Engineer: The target is a translation elongation factor EFTu-like domain-containing protein.

Target sequence: MPEEKIGSVFDYFAKIGVAAVRIEEGTLRVGDTIHIKGHTTDFTQQVTSMQIEKQPVEEAKPGDEVGIKVEDRVRRGDKVYKVIE

Starting minibinder: MASEAEIKREVERILDRMEAALAPIRLELAQGEGLDFERLKSRAEAVFRRTEREYEALVRRYGESPALRGMAAQVKDDSEELRQEIERKERQ

Predicted starting complex, target first:
Amino acid sequence: MPEEKIGSVFDYFAKIGVAAVRIEEGTLRVGDTIHIKGHTTDFTQQVTSMQIEKQPVEEAKPGDEVGIKVEDRVRRGDKVYKVIE
Amino acid sequence: MASEAEIKREVERILDRMEAALAPIRLELAQGEGLDFERLKSRAEAVFRRTEREYEALVRRYGESPALRGMAAQVKDDSEELRQEIERKERQ
């Protein structure tokens, strides 16, 4: 399936399972499917919630730093791709 | 003989321990006043050297594997990123 890189992981909060993702390109919305891939990471999930500054948001744009609930451990530098279609 | 899944679990444990040890350093950098940059560099370097020794021990025990290659790449990238962040903060 086609994918577009939209950003990268810059932190991970293990107790709550949240990835801190910096959005660099495109727009990410709740409900989108993302593929997170890095040296020790490779999985795909839907975005079920996003937060900016601990406030729920429905979309994120370049320059935003968002918290995303993730289903598995992610690491700094992991790339985040939006799955198209 | 260890499976790739067992090697991966050991890698995950070690990387998690590395990140836990780096967390207070990253927090100090983020909060940003009165920093002792030489001490922060030394502390970070010690964490990475310890992690590299653990990596080397796994390679001796198990040989090369995809999980160990990923571990090495992750440690290298994290080390370079944090070093650059400390140096950038120092020059502000």
């Amino acid at each position: 399936m086609p994918e577009e890189k939209i950003g990268s992981v810059f932190d991970y909060f293990a107790k709550i399972g949240v990835a801190a993702v910096r959005i660099e390109e495109g727009t990410l919305r709740v409900g989108d499917t993302i593929h997170i891939k890095g040296h020790t990471t490779d999985f795909t999930q839907q975005v079920t919630s996003m937060q900016i500054e601990k406030q729920p948001v429905e979309e994120a744009k370049p320059g935003d730093e968002v918290g995303i609930k993730v289903e598995d451990r992610v690491r700094r530098g992991d790339k985040v791709y939006k799955v198209i279609e | 003989m260890a499976s790739e899944a067992e090697i991966k679990r050991e890698v995950e444990r070690i990387l998690d321990r590395m990140e836990a040890a780096l967390a207070p350093i990253r927090l100090e950098l983020a909060q940003g006043e009165g920093l002792d940059f030489e001490r922060l560099k030394s502390r970070a370097e010690a964490v990475f050297r310890r992690t590299e020794r653990e990596y080397e021990a796994l390679v001796r025990r198990y040989g090369e594997s995809p999980a160990l290659r990923g571990m090495a790449a992750q440690v290298k990238d994290d080390s370079e990123e944090l070093r650059q962040e400390i140096e950038r903060k120092e020059r502000q």

Analyst: Every structure and binding outcome here is predicted from modeled complexes, not measured.

Engineer: Is binding lost with E12D, L15F and A73S in the binder?

Analyst: Yes, predicted binding declines. D12 keeps the salt bridge to target R75 and adds contact with target R73, while F15 and S73 still rest against target R75 and H39, respectively. However, binder D16 loses its bridge to R75, which may explain the decline.

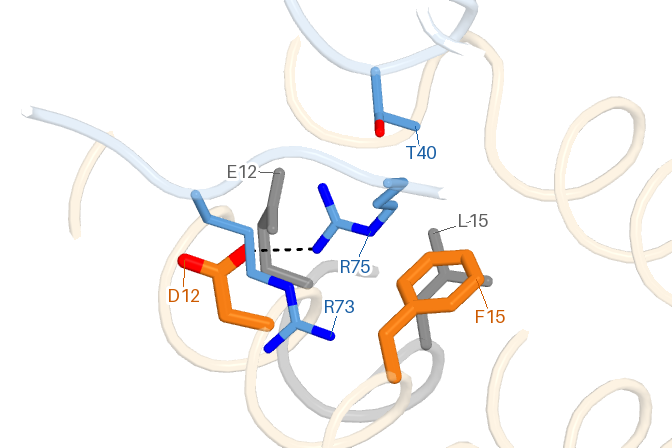
E12D and L15F, with old side chains gray and new ones orange, beside target T40, R73 and R75 in blue. Only one of the repeated predictions is pictured each time, with dashes for its possible hydrogen bonds; the text counts only contacts that most of the models share.

Engineer: Is the E19D, G70R, Q74Y variant an improvement over the start?

Analyst: No, it's a predicted setback. The shorter acid at 19 trades target R76 for R73 and R75, and R70 leans on target H39. Y74 retains glutamine's packing but not its hydrogen bond to the target's R76 backbone, a plausible cost.

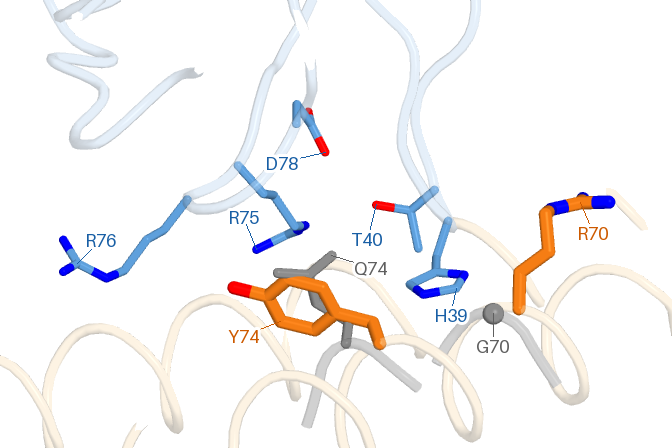
Q74Y and G70R near target H39, T40, R75 and R76.

Engineer: Would M71I and A73G hurt how this binder sticks?

Analyst: No real effect is predicted, so the starting design stays. Like methionine, I71 only grazes target T40. G73 swaps packing on target H39 for a backbone hydrogen bond to it. Binder V11, L15 and D77 gain packing against these target loop residues, without evident benefit.

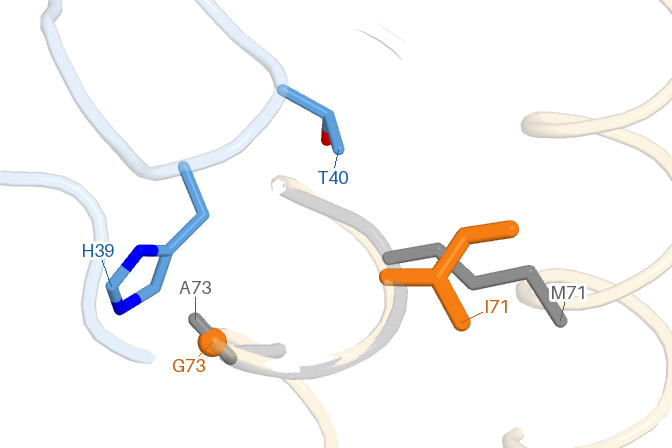
A73G and M71I beside target H39 and T40.

Engineer: Is binding lost when E19D and A73G are paired?

Analyst: No, a gain is predicted, making this the best design so far. D19 again bridges target R73 and R75, and G73's backbone bonds to target H39. Target R76, formerly paired with E19, now pairs with binder E81. Acids may thus be better distributed among the arginines, though neither change is tested alone.

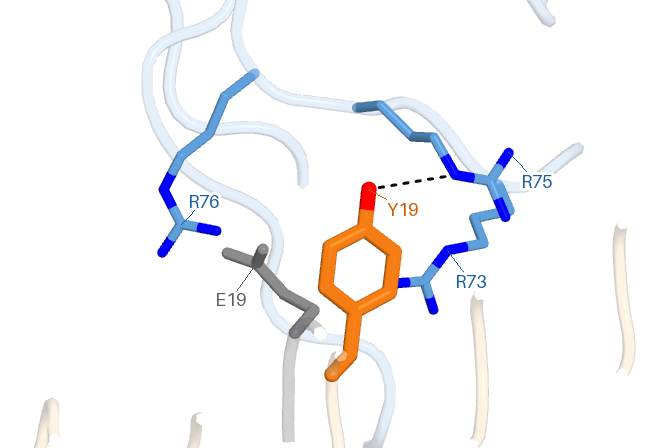
E19Y beside target R73, R75 and R76.

Engineer: Does adding G70E, G73D and E81D improve on that design?

Analyst: No, predicted binding is far worse. E70 gains a hydrogen bond to target H39, but D73 merely packs there, without glycine's backbone bond. D81 loses the bridge to target R76, perhaps for lack of reach, and binder Q74 comes off target R75.

That draft skips a step, so the complete conversation follows in the proper order and replaces it.

Engineer: The target and starting sequences are as given, and the first three steps leave the starting design in place. Before the E19D and A73G pairing comes a step with E19Y, D77V and E81Q. Is binding lost there?

Analyst: Yes, predicted binding falls sharply against the start. Three acids disappear, including E19, which bridged target R76, and D77, which hydrogen-bonded to target H39. Less negative charge may suit this arginine-rich surface poorly, but the modeled placement is too uncertain to show new contacts. The pairing of E19D and A73G follows and is carried forward.

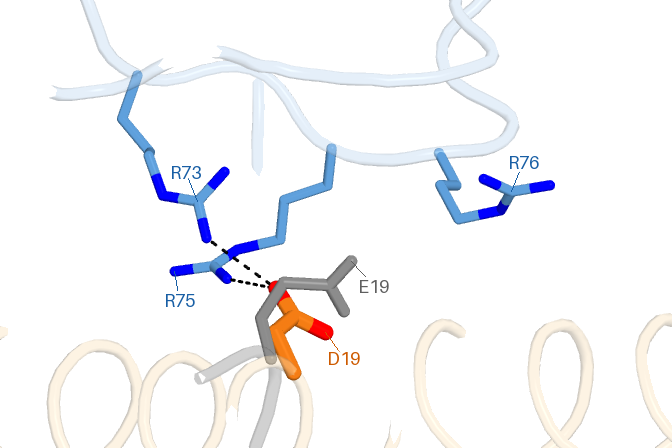
E19D beside target R73, R75 and R76.

Engineer: Are G70E, G73D and E81D carried forward?

Analyst: No, the best design so far keeps only E19D and A73G.

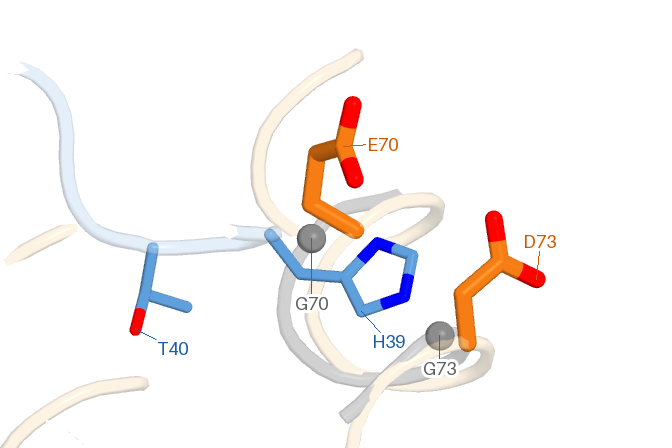
G70E and G73D beside target H39 and T40.

Engineer: Would adding L22G, R26P and E81S hurt?

Analyst: No, they're predicted to help, and all are kept. R26 sat against the like-charged target R76, whereas P26 touches target D11 in a shifted complex. S81 packs against R76 instead of bridging it, binder D78 takes over that bridge, and binder D19 gains a backbone hydrogen bond to R76. G22 only brushes the target. Relief of repulsion may contribute.

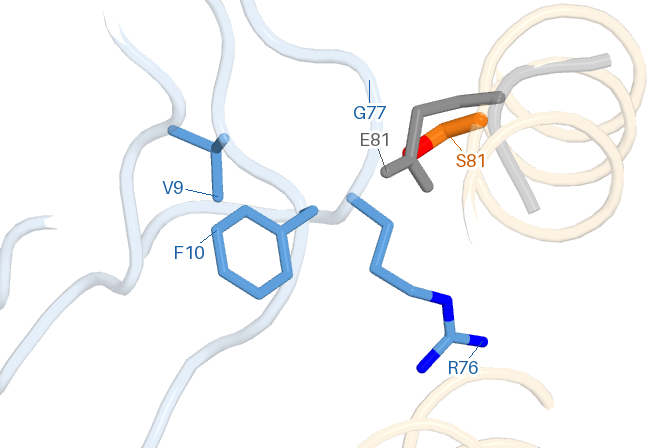
E81S near target F10 and R76, with the old binder laid onto the new pose.

Engineer: Is binding lost with D19F and G73W?

Analyst: Yes, heavily, in the prediction, and no reliable arrangement emerges. Phenylalanine cannot replace D19's bridges to target R73 and R75, and tryptophan may crowd target H39, which glycine only skimmed.

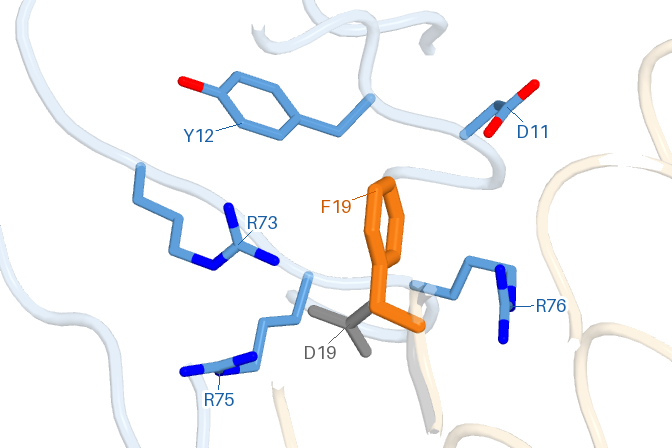
D19F near target R73, R75 and R76, with the variant laid onto the earlier pose.

Engineer: Do Q74W and R88S improve on the best design so far?

Analyst: No, they're a large predicted setback, with the binder's position uncertain. Q74 lay against target R75 and bonded to the target's R76 backbone, a fit tryptophan may be too bulky for. Serine may also forfeit R88's packing against target R22.

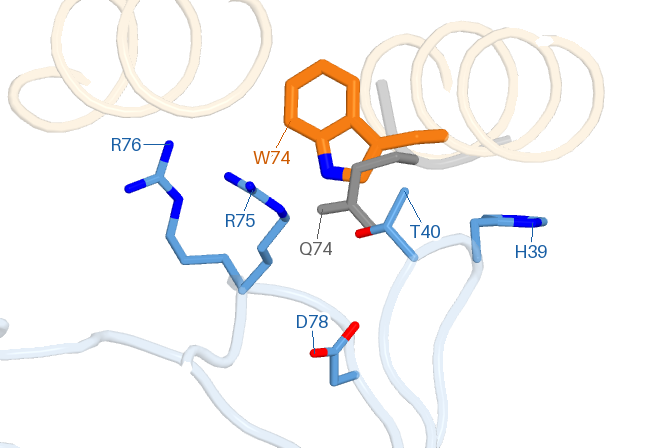
Q74W near target H39, R75 and R76.

Engineer: Would D19W, Q74I and D78Q hurt?

Analyst: Yes, they're predicted to hurt badly. The new contacts can't be trusted, but the old side chains supplied salt bridges and hydrogen bonding around target R73, R75 and R76. Removing both acids and Q74's amide probably dismantles that network.

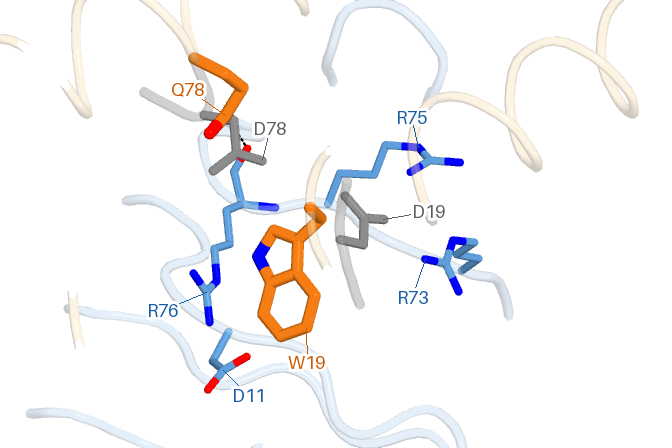
D19W and D78Q near target R73, R75 and R76.

Engineer: Is binding lost with E12Y and E85K?

Analyst: Yes, predicted binding drops steeply. Y12 gains a hydrogen bond to the target's T40 backbone, but K85 loses glutamate's packing on target F10 and bridge to target R22, and the binder shifts. Placing a positive charge near that arginine is a likely cost.

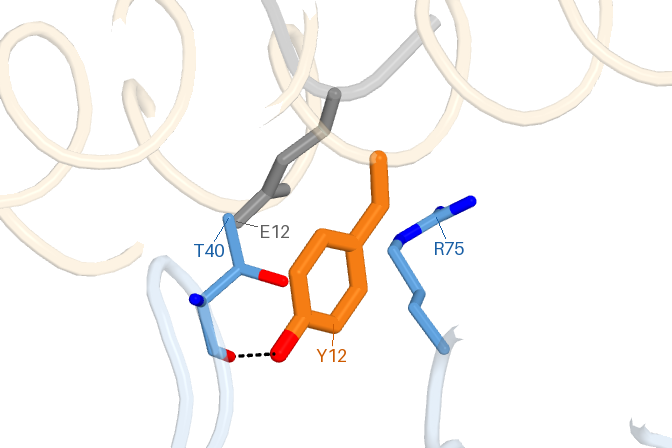
E12Y beside target T40 and R75.

Engineer: Is the D16S, D77E, E85D variant an improvement?

Analyst: No, it's predicted to be much worse. E77 preserves the hydrogen bond to target H39, but S16 gives up the bridges to target R73 and R75. D85 leaves target F10 and R22 as the binder moves, suggesting that length matters there as well as charge.

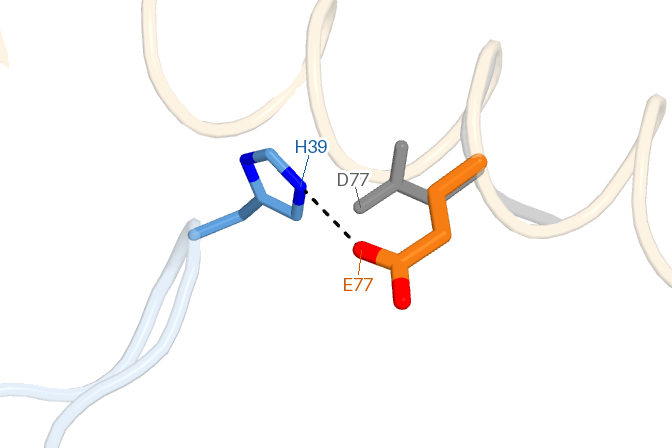
D77E beside target H39, with the old binder laid onto the new pose.

Engineer: Would D19E and S81E hurt?

Analyst: Yes, a large loss is predicted, although both restore starting residues. E19 still bridges target R73 and R75 but lacks the backbone bond to target R76. In the altered pose, E81 and binder D78 also lose R76. Shorter side chains may let the binder settle around it.

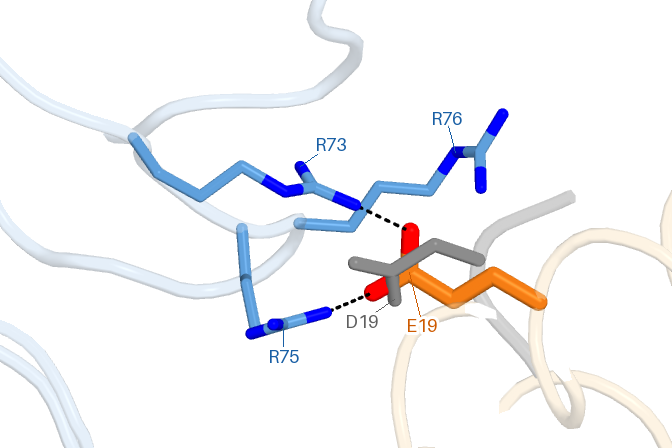
D19E beside target R73, R75 and R76.

Engineer: Is binding lost with Y55H and V75M?

Analyst: No, it's predicted to improve, giving a new best design so far. Neither position contacts the target steadily, before or after. Binder M18 gains a backbone hydrogen bond to target R76, while binder D77 loses its bond to target H39. The effect may be indirect, and the contacts don't settle why.

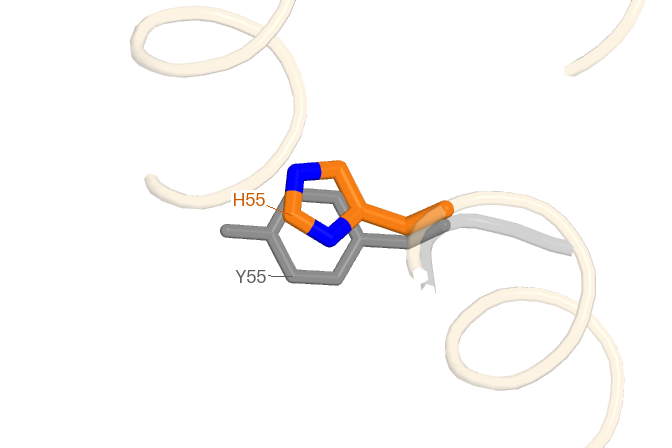
Y55H, with no target residue close enough to draw.

Engineer: Do P26R and E56R improve on that?

Analyst: No, predicted binding is far weaker. Position 56 stays off the interface, while R26 exchanges proline's contact with target D11 for a place beside target R76. The binder shifts, possibly through repulsion, and its M18 and D19 lose their backbone bonds to R76.

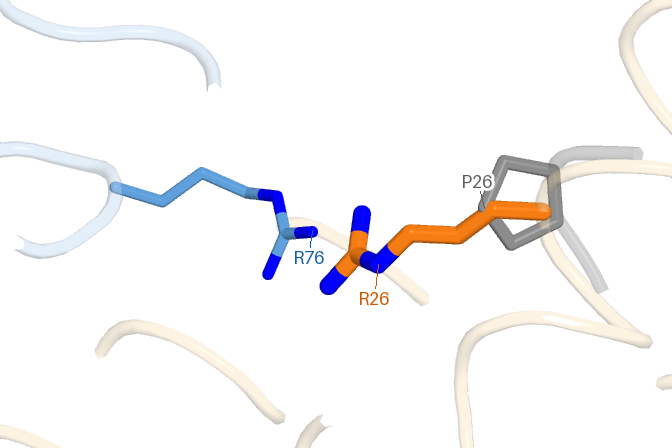
P26R beside target R76, with the old binder laid onto the new pose.

Engineer: Would G22W and R88Q hurt?

Analyst: Yes, they're expected to hurt greatly. Glycine grazed target R76 and R88 rested on target R22, but neither replacement holds a contact. The repositioned binder also loses the M18 and D19 backbone bonds, perhaps because tryptophan needs more room.

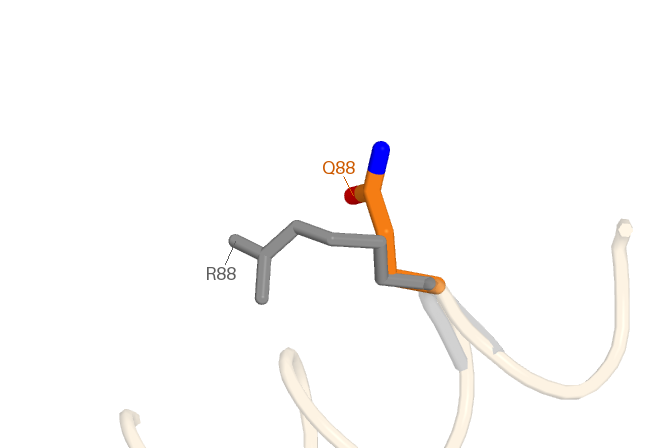
R88Q, with the old binder laid onto the new pose and no target residue near enough to draw.

Engineer: Is binding lost with D19Q, S81K and R88E?

Analyst: Yes, the predicted decline is large. Neutral Q19 makes just a hydrogen bond to target R75 in place of salt bridges, and K81 loses target R76, possibly repelled. E88 might be expected to attract target R22, yet finds no stable partner in the shifted complex.

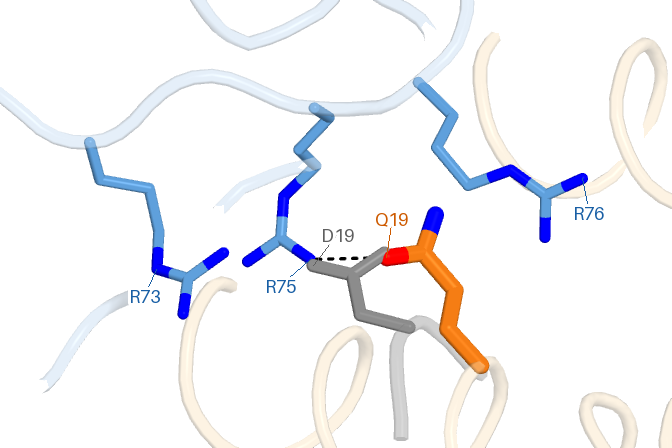
D19Q beside target R73, R75 and R76.

Engineer: Which design comes out best overall?

Analyst: The one carrying E19D, L22G, R26P, Y55H, A73G, V75M and E81S. It is predicted to bind far better than the start, with a confidently modeled interface.

Final sequence: MASEAEIKREVERILDRMDAAGAPIPLELAQGEGLDFERLKSRAEAVFRRTEREHEALVRRYGESPALRGMAGQMKDDSESLRQEIERKERQ

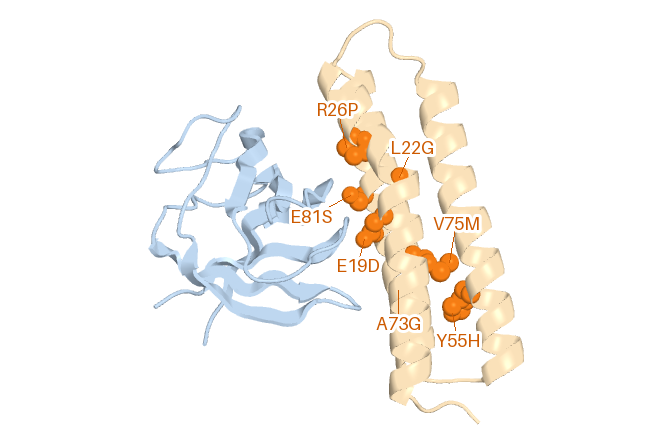
The final complex, with the target pale blue, the binder pale orange and side chains that differ from the start as orange spheres.

Engineer: What does this target want from a binder?

Analyst: The predictions favor acids on binder helices 1 and 3 facing the target's arginines: D16 and D19 for target R73 and R75, D78 for target R76, and the longer E85 for target R22 and F10. Around target R76, they favor backbone bonds from binder M18 and D19, an amide at 74, and small residues at 22 and 81. Binder L15, P26, L82 and R88 supply packing.

They disfavor variants with aromatic or neutral residues at binder position 19, aromatic or branched hydrophobic ones at 74, or positive charge at 26, 81 or 85. Since every step combines changes, these individual preferences remain inferences.